# Shaping a minibinder against protein S100

A single tyrosine sits at one end of this site on protein S100, a largely helical surface that mixes hydrophobic and charged side chains. The binder is a 93-residue miniprotein. Every structure here, and every gain, loss or neutral result, is computed rather than measured.

Target sequence: MPTQLEMAMDTMIRIFHRYSCKEGDRFKLNKGELKLLLQRELTEFLSCQKDPQLVDKIMQDLDANKDNEVDFNEFVVMVAALTVACNDYFVEQLKKKGK

Starting binder: SLRRRRFLRRLIRLRRELIRRLRRIEREGRPVTADEAFRILEEVVKEIPHPKFRKVVPQIRVARRIAASFNGGVVKASSLDAVLLVIEALYAQ

This is the structural model for those sequences.
């Protein structure tokens, strides 16, 4: 029986492929697929932000890299970066409350 | 192989530079923001002499924009070194 961490890893893999298989290369995300993934799978992260143009800014950055599809390894880097940033944020918030 | 070993030595040097730059800001008496930290990570990754590493830069930018929206979130140097280690693990083979 898989552990919670193993199930989390499987979920991350399945989510990537759910979006990458829609168009073109089934194993890479195009810009539209990535936008949809961000909006639907990172809803709480995006809803907590104070910048209503956040997704637009992300897409503008991606448009500057024409034909730059995202493979799974690149997606993992993004998840890792977000995860460490979120953890550091939560630790910092706990320290402000005396924990 | 000699090419792989030379490449790994360059990665070690770049990791040390990342840490040094982030620690310098921390010593100036203010926290390193997520925006500053990920900009430095982007610069370091761009210096890696392998084309595959440049392909991760756009995803670092996505992470930066989201992380910066945490109302000035703070990111530790060790956290970014961990991201660079993940990048190395995925691409240095």

Mutations always refer to the binder. Each candidate is built from, and compared with, the baseline: the best design so far.

## Helix 3 and the following loop

Is p.Arg54Glu/p.Ala67Leu/p.Phe70Leu a tighter or looser binder? In binder helix 3, Arg54 has no lasting contact and Ala67 grazes target Leu82 and Ala85, while loop residue Phe70 rests against target Phe45, Ala85, Cys86 and Tyr89.

Looser, by prediction. No reliable complex emerges, and the three effects cannot be separated.

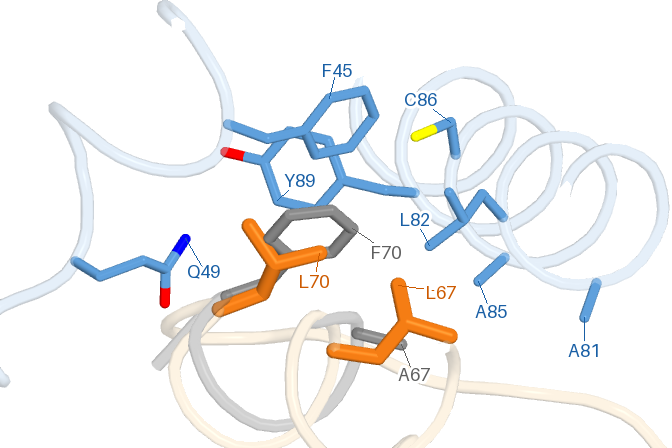
Mutations p.Phe70Leu/p.Ala67Leu, old side chains gray and new ones orange, with target residues including Phe45, Ala85 and Tyr89 in blue. Throughout, dashed lines are the polar contacts of just the one model drawn; the description keeps to bonds found in a majority of the models.

Does p.Ala63Lys/p.Lys76Leu/p.Ser79Gln deserve priority? Binder Ala63 lies against target Ala81 and Leu82, while the loop's Lys76 backbone and helix 4's Ser79 both hydrogen-bond to target Asp88.

No, predicted binding falls sharply. The binder cannot be placed with confidence; forcing a charge against hydrophobic residues or disturbing the Asp88 contacts could each contribute.

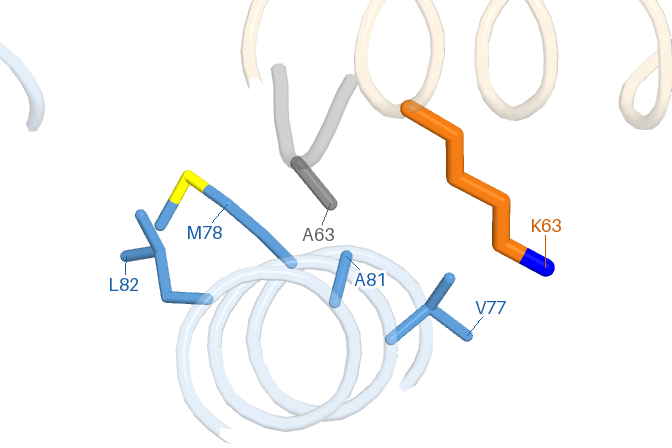
Mutation p.Ala63Lys with target Val77, Met78, Ala81 and Leu82.

## Along the target's C-terminal helix

Gain, loss or no change from p.Phe38Tyr/p.Ile87Asp/p.Tyr91Lys? Phe38, in binder helix 2, meets target Ala81 and Ala85; Ile87 and Tyr91, in helix 4, meet target Val77 and Asn73 respectively.

A large predicted loss, with no dependable pose. Aspartate facing a valine is a plausible cause, though it is not tested alone.

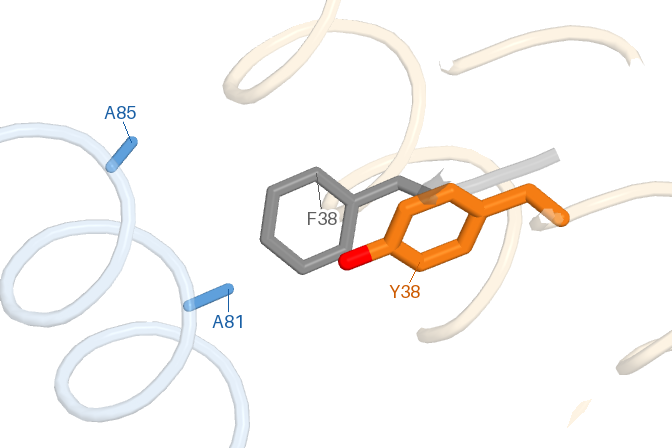
Mutation p.Phe38Tyr with target Ala81 and Ala85.

What does p.Leu90Arg do, replacing a helix 4 leucine that touches target Asn73 and Val76?

Modelled binding weakens. The arginine keeps only Asn73, although binder Val74 gains target Glu92. A long, charged side chain may suit this spot poorly.

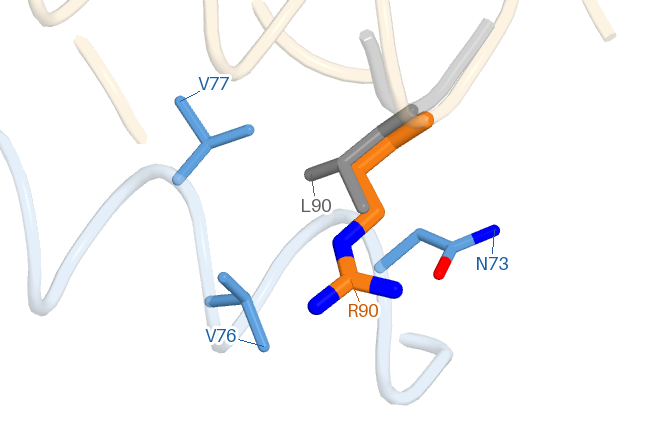
Mutation p.Leu90Arg with target Asn73, Val76 and Val77.

Is p.Arg54Glu/p.Ala67Leu/p.Leu90Gln tighter or looser? It replaces the binder's unengaged Arg54, Ala67 beside target Leu82 and Ala85, and Leu90 on target Asn73 and Val76.

Tighter in the prediction, so it becomes the baseline. Binder Leu67 covers target Val84 and Ala85, and Gln90 hydrogen-bonds to the backbone of target Asn73. The pose shifts: binder Arg64 gains a salt bridge to target Asp61, while binder Phe38 loses its contacts. Fuller packing and new polar bonds may both help, but no mutation earns sole credit.

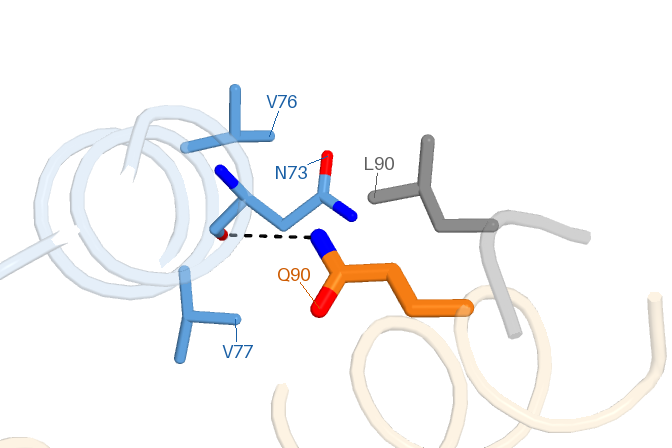
Mutation p.Leu90Gln with target Asn73, Val76 and Val77.

## The binder's third and fourth helices

Should p.Pro58Ser be a priority? This helix 3 proline only brushes target Asp61.

Not particularly; predicted binding is about the same, and the baseline stays. The serine reaches target Asn65 and binder Lys55 pairs with target Asp67, without evident benefit.

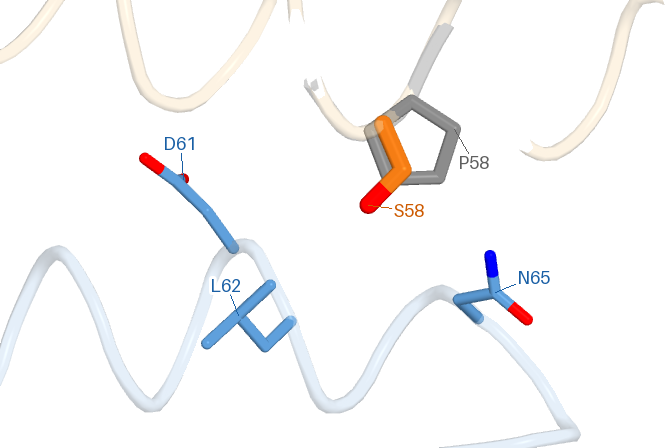
Mutation p.Pro58Ser with target Asp61, Leu62 and Asn65.

Is p.Val62Leu/p.Ala63Met/p.Gln90Met a gain, a loss or neither? Binder Val62 nestles against target Ile58, Asp61 and Leu62; Ala63 skims target Ala81; Gln90 bonds to target Asn73.

A large computed loss. Binder Leu62 sits on target Glu74 instead, Met63 makes only glancing contacts, and Met90 trades the hydrogen bond for target Val76 and Val77. Binder Arg64 loses its salt bridge, suggesting that extra bulk displaces helix 3.

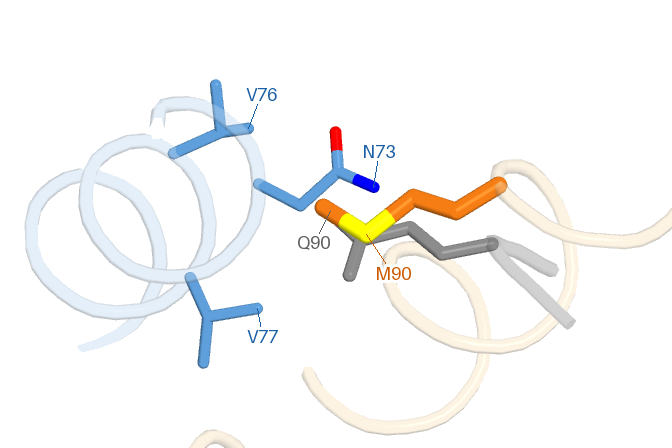
Mutation p.Gln90Met with target Asn73, Val76 and Val77.

What follows from p.Glu54Lys, at a helix 3 position with no persistent target partner?

Predicted binding becomes much weaker, and no trustworthy pose remains. Contacts do not explain this. Repulsion from nearby target Lys66 is conceivable in the shifted pose, although the starting design accommodates arginine here.

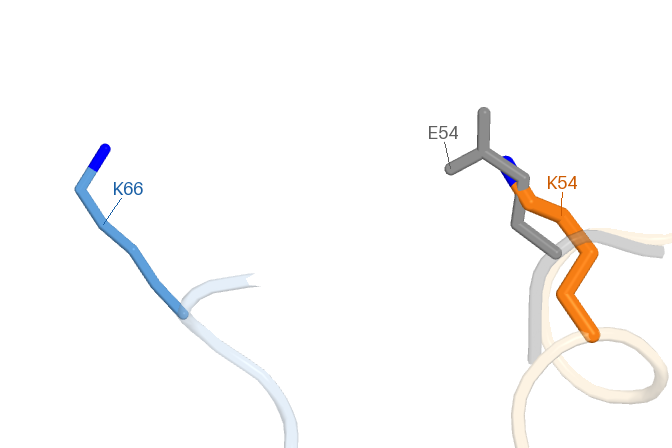
Mutation p.Glu54Lys with target Lys66.

Does p.Val86Trp tighten or loosen binding? This helix 4 valine sits against target Ala80.

It loosens predicted binding. Tryptophan still touches only Ala80, so its bulk seems to buy nothing, even though binder Lys55 and Pro58 gain contacts elsewhere.

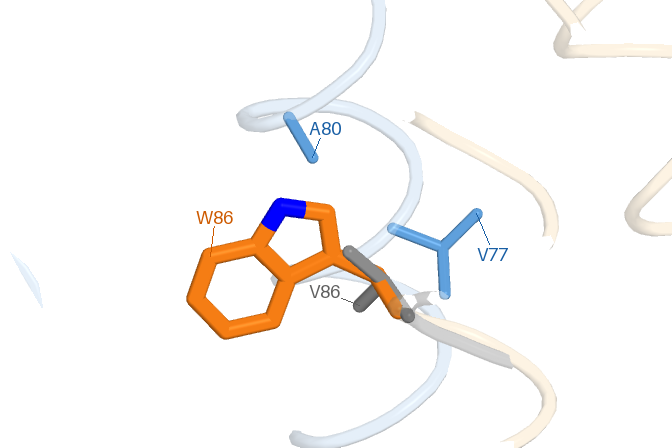
Mutation p.Val86Trp with target Val77 and Ala80.

Is p.Lys55Ala/p.Val62Phe/p.Arg65Ser worth prioritizing? Binder Lys55 pairs with target Glu74, and Val62 contacts target Ile58, Asp61 and Leu62. Binder Arg65 bridges to target Asp61 and lies along target Leu54 and the like-charged Lys57.

No, expected binding drops steeply. Binder Ala55 disengages, Ser65 scarcely reaches target Asp61, and Phe62 meets target Ile58 and Met78. The lost salt bridges probably matter, as may the larger residue at 62.

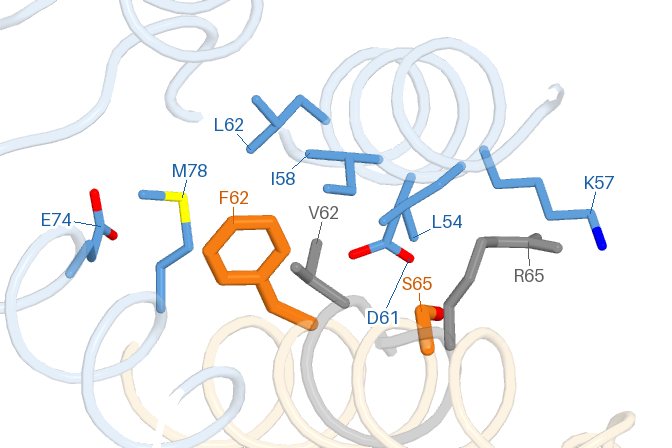
Mutations p.Val62Phe/p.Arg65Ser with target residues including Ile58, Asp61 and Met78.

## Around target Phe45, Asp88 and Tyr89

Gain, loss or no change from p.Leu67Phe/p.Phe70Lys/p.Lys76Glu? Binder Leu67 covers target Val84 and Ala85; Phe70 now touches target Phe45, Gln49, Leu82 and Ala85; Lys76 pairs with target Asp88.

A heavy predicted loss, leaving the pose uncertain. Lysine in a hydrophobic pocket and glutamate facing an aspartate are both likely liabilities.

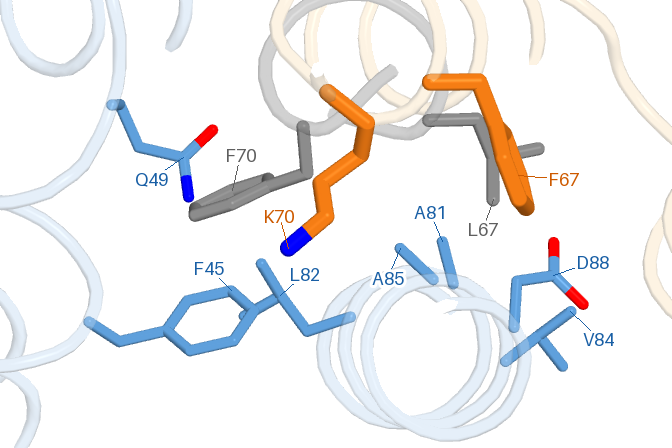
Mutations p.Phe70Lys/p.Leu67Phe with target residues including Phe45, Val84 and Ala85.

What happens with p.Phe70Leu alone, replacing that same ring against target Phe45, Gln49, Leu82 and Ala85?

Modelled binding becomes far stronger, making this the baseline. Leucine gives up target Leu82, keeps the others and adds Cys48, Cys86 and Tyr89, apparently fitting the pocket better. This design differs from the first candidate only by binder Gln90, which shows how much a mutation's value can depend on its background.

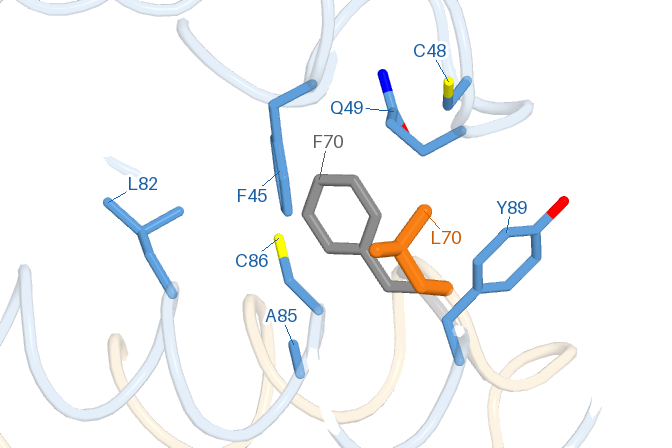
Mutation p.Phe70Leu with target residues including Phe45, Cys48, Cys86 and Tyr89.

Is p.Arg61Lys/p.Leu70Ile/p.Ser79Glu tighter or looser? Binder Arg61, in helix 3, hydrogen-bonds to the backbone of target Asp61, Leu70 fills the pocket, and Ser79 bonds to target Asp88.

Looser, as computed. Binder Lys61 keeps contact without the hydrogen bond, Ile70 reaches only target Leu82 and Ala85, and Glu79 brings negative charge beside target Asp88. Any of these could hurt.

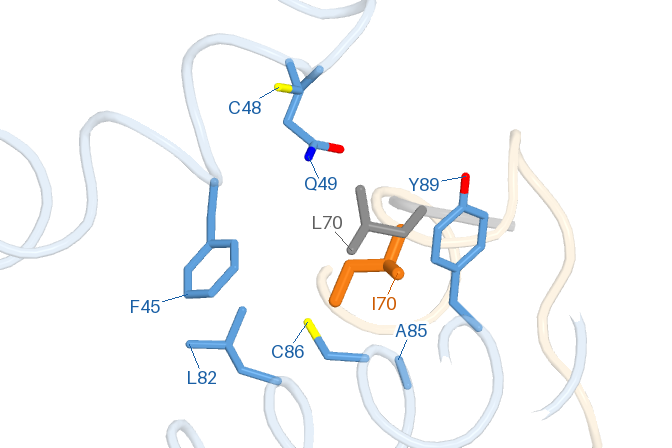
Mutation p.Leu70Ile with target residues including Phe45, Leu82 and Ala85.

Should p.Phe38Lys/p.Lys52Glu/p.Asn71Arg get priority? These positions, in helix 2, helix 3 and the loop, currently make no stable target contact.

Yes, predicted binding rises, and all three are carried forward. Binder Arg71 lightly touches target Asp88 and binder Leu67 gains target Ala81, while positions 38 and 52 stay unengaged. Such small contact changes leave the improvement largely unexplained.

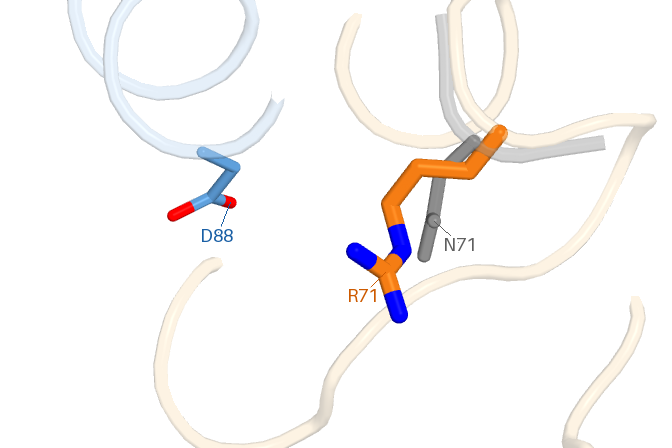
Mutation p.Asn71Arg with target Asp88.

Is there a gain or a loss from p.Ser79Ile, where the serine hydrogen-bonds to target Asp88?

A large predicted loss, without a convincing pose. Isoleucine has no hydroxyl and probably crowds the aspartate while denying it a partner.

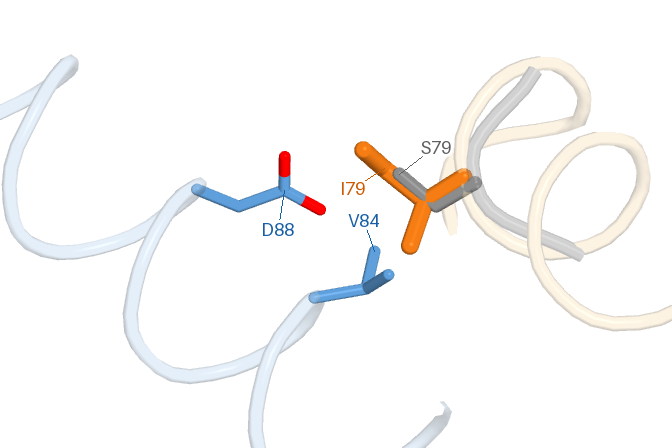
Mutation p.Ser79Ile, laid onto the earlier design's pose, with target Val84 and Asp88.

How does p.Leu70Phe affect binding? The leucine contacts target Phe45, Cys48, Gln49, Ala85, Cys86 and Tyr89.

Predicted binding weakens greatly. The ring gains target Leu82 but loses Phe45 and Tyr89, and contacts along binder helix 3 rearrange. This supports the inference that shape matters here as well as hydrophobicity.

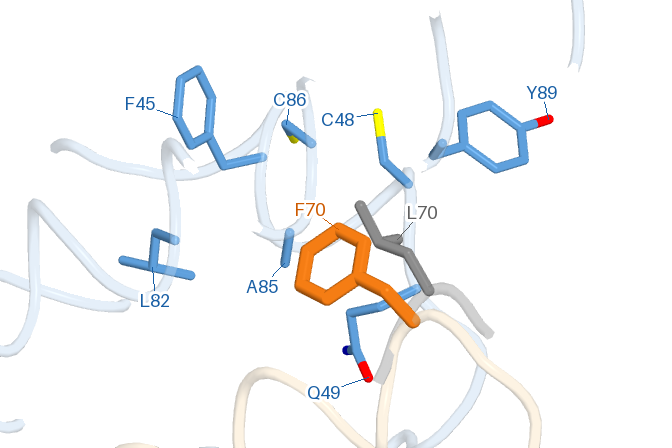
Mutation p.Leu70Phe with target residues including Phe45, Leu82 and Tyr89.

## Over target Val77

Is p.Ile87Val tighter or looser, given that this helix 4 isoleucine leans on target Val77?

Neither; predicted affinity roughly matches the baseline, which is retained. Valine keeps the contact and binder Val83 gains target Val84, so the extra carbon appears dispensable.

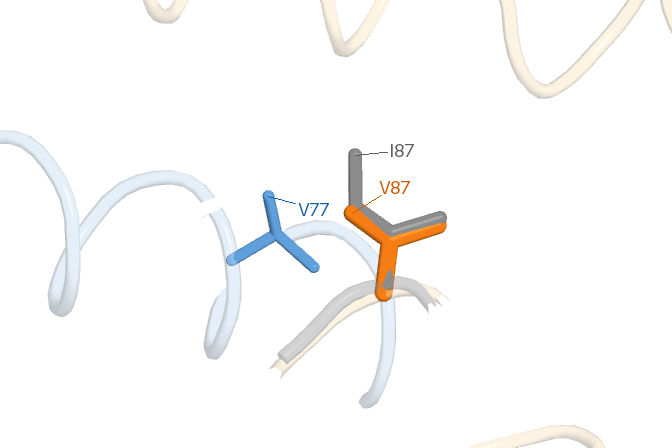
Mutation p.Ile87Val with target Val77.

## The whole interface

Which design comes out best? It carries p.Phe38Lys/p.Lys52Glu/p.Arg54Glu/p.Ala67Leu/p.Phe70Leu/p.Asn71Arg/p.Leu90Gln. Its predicted binding is far better than the start's, and its interface is modelled with confidence.

Final binder: SLRRRRFLRRLIRLRRELIRRLRRIEREGRPVTADEAKRILEEVVKEIPHPEFEKVVPQIRVARRILASLRGGVVKASSLDAVLLVIEAQYAQ

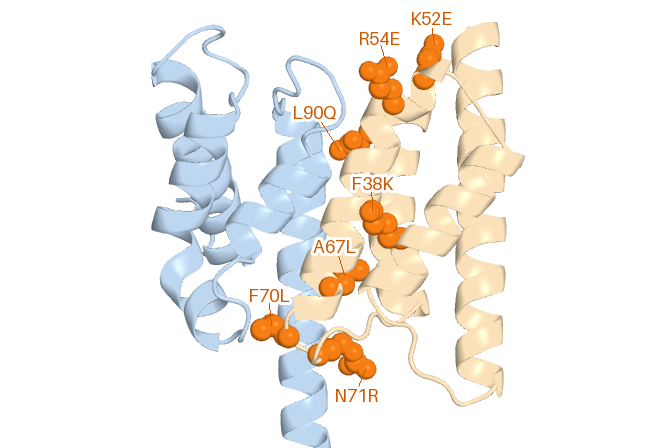
The final complex, target pale blue and binder pale orange, with side chains that differ from the start as orange spheres.

What does this target want from a binder? The predictions favor a core of moderately sized aliphatic side chains. The clearest case is leucine at binder position 70, in the pocket lined by target Phe45, Cys48, Cys86 and Tyr89. Binder Val62, Ile66, Leu67 and Val83 extend that surface, and either isoleucine or valine serves at 87.

Around the core, they favor polar partners: binder Ser79 and Lys76 for target Asp88; binder Arg61, Arg64 and Arg65 for target Asp61; binder Lys55 for target Glu74; and binder Gln90 for the backbone of target Asn73. Support for the basic residues comes only from modelled contacts and combined mutations.

In the backgrounds tried, the predictions disfavor lysine at binder position 54, isoleucine at 79, tryptophan at 86, arginine at 90 and, once the pose has shifted, phenylalanine at 70. More tentatively, they argue against extra bulk at 62 and 63, charges on the hydrophobic face, and acidic side chains beside target Asp88.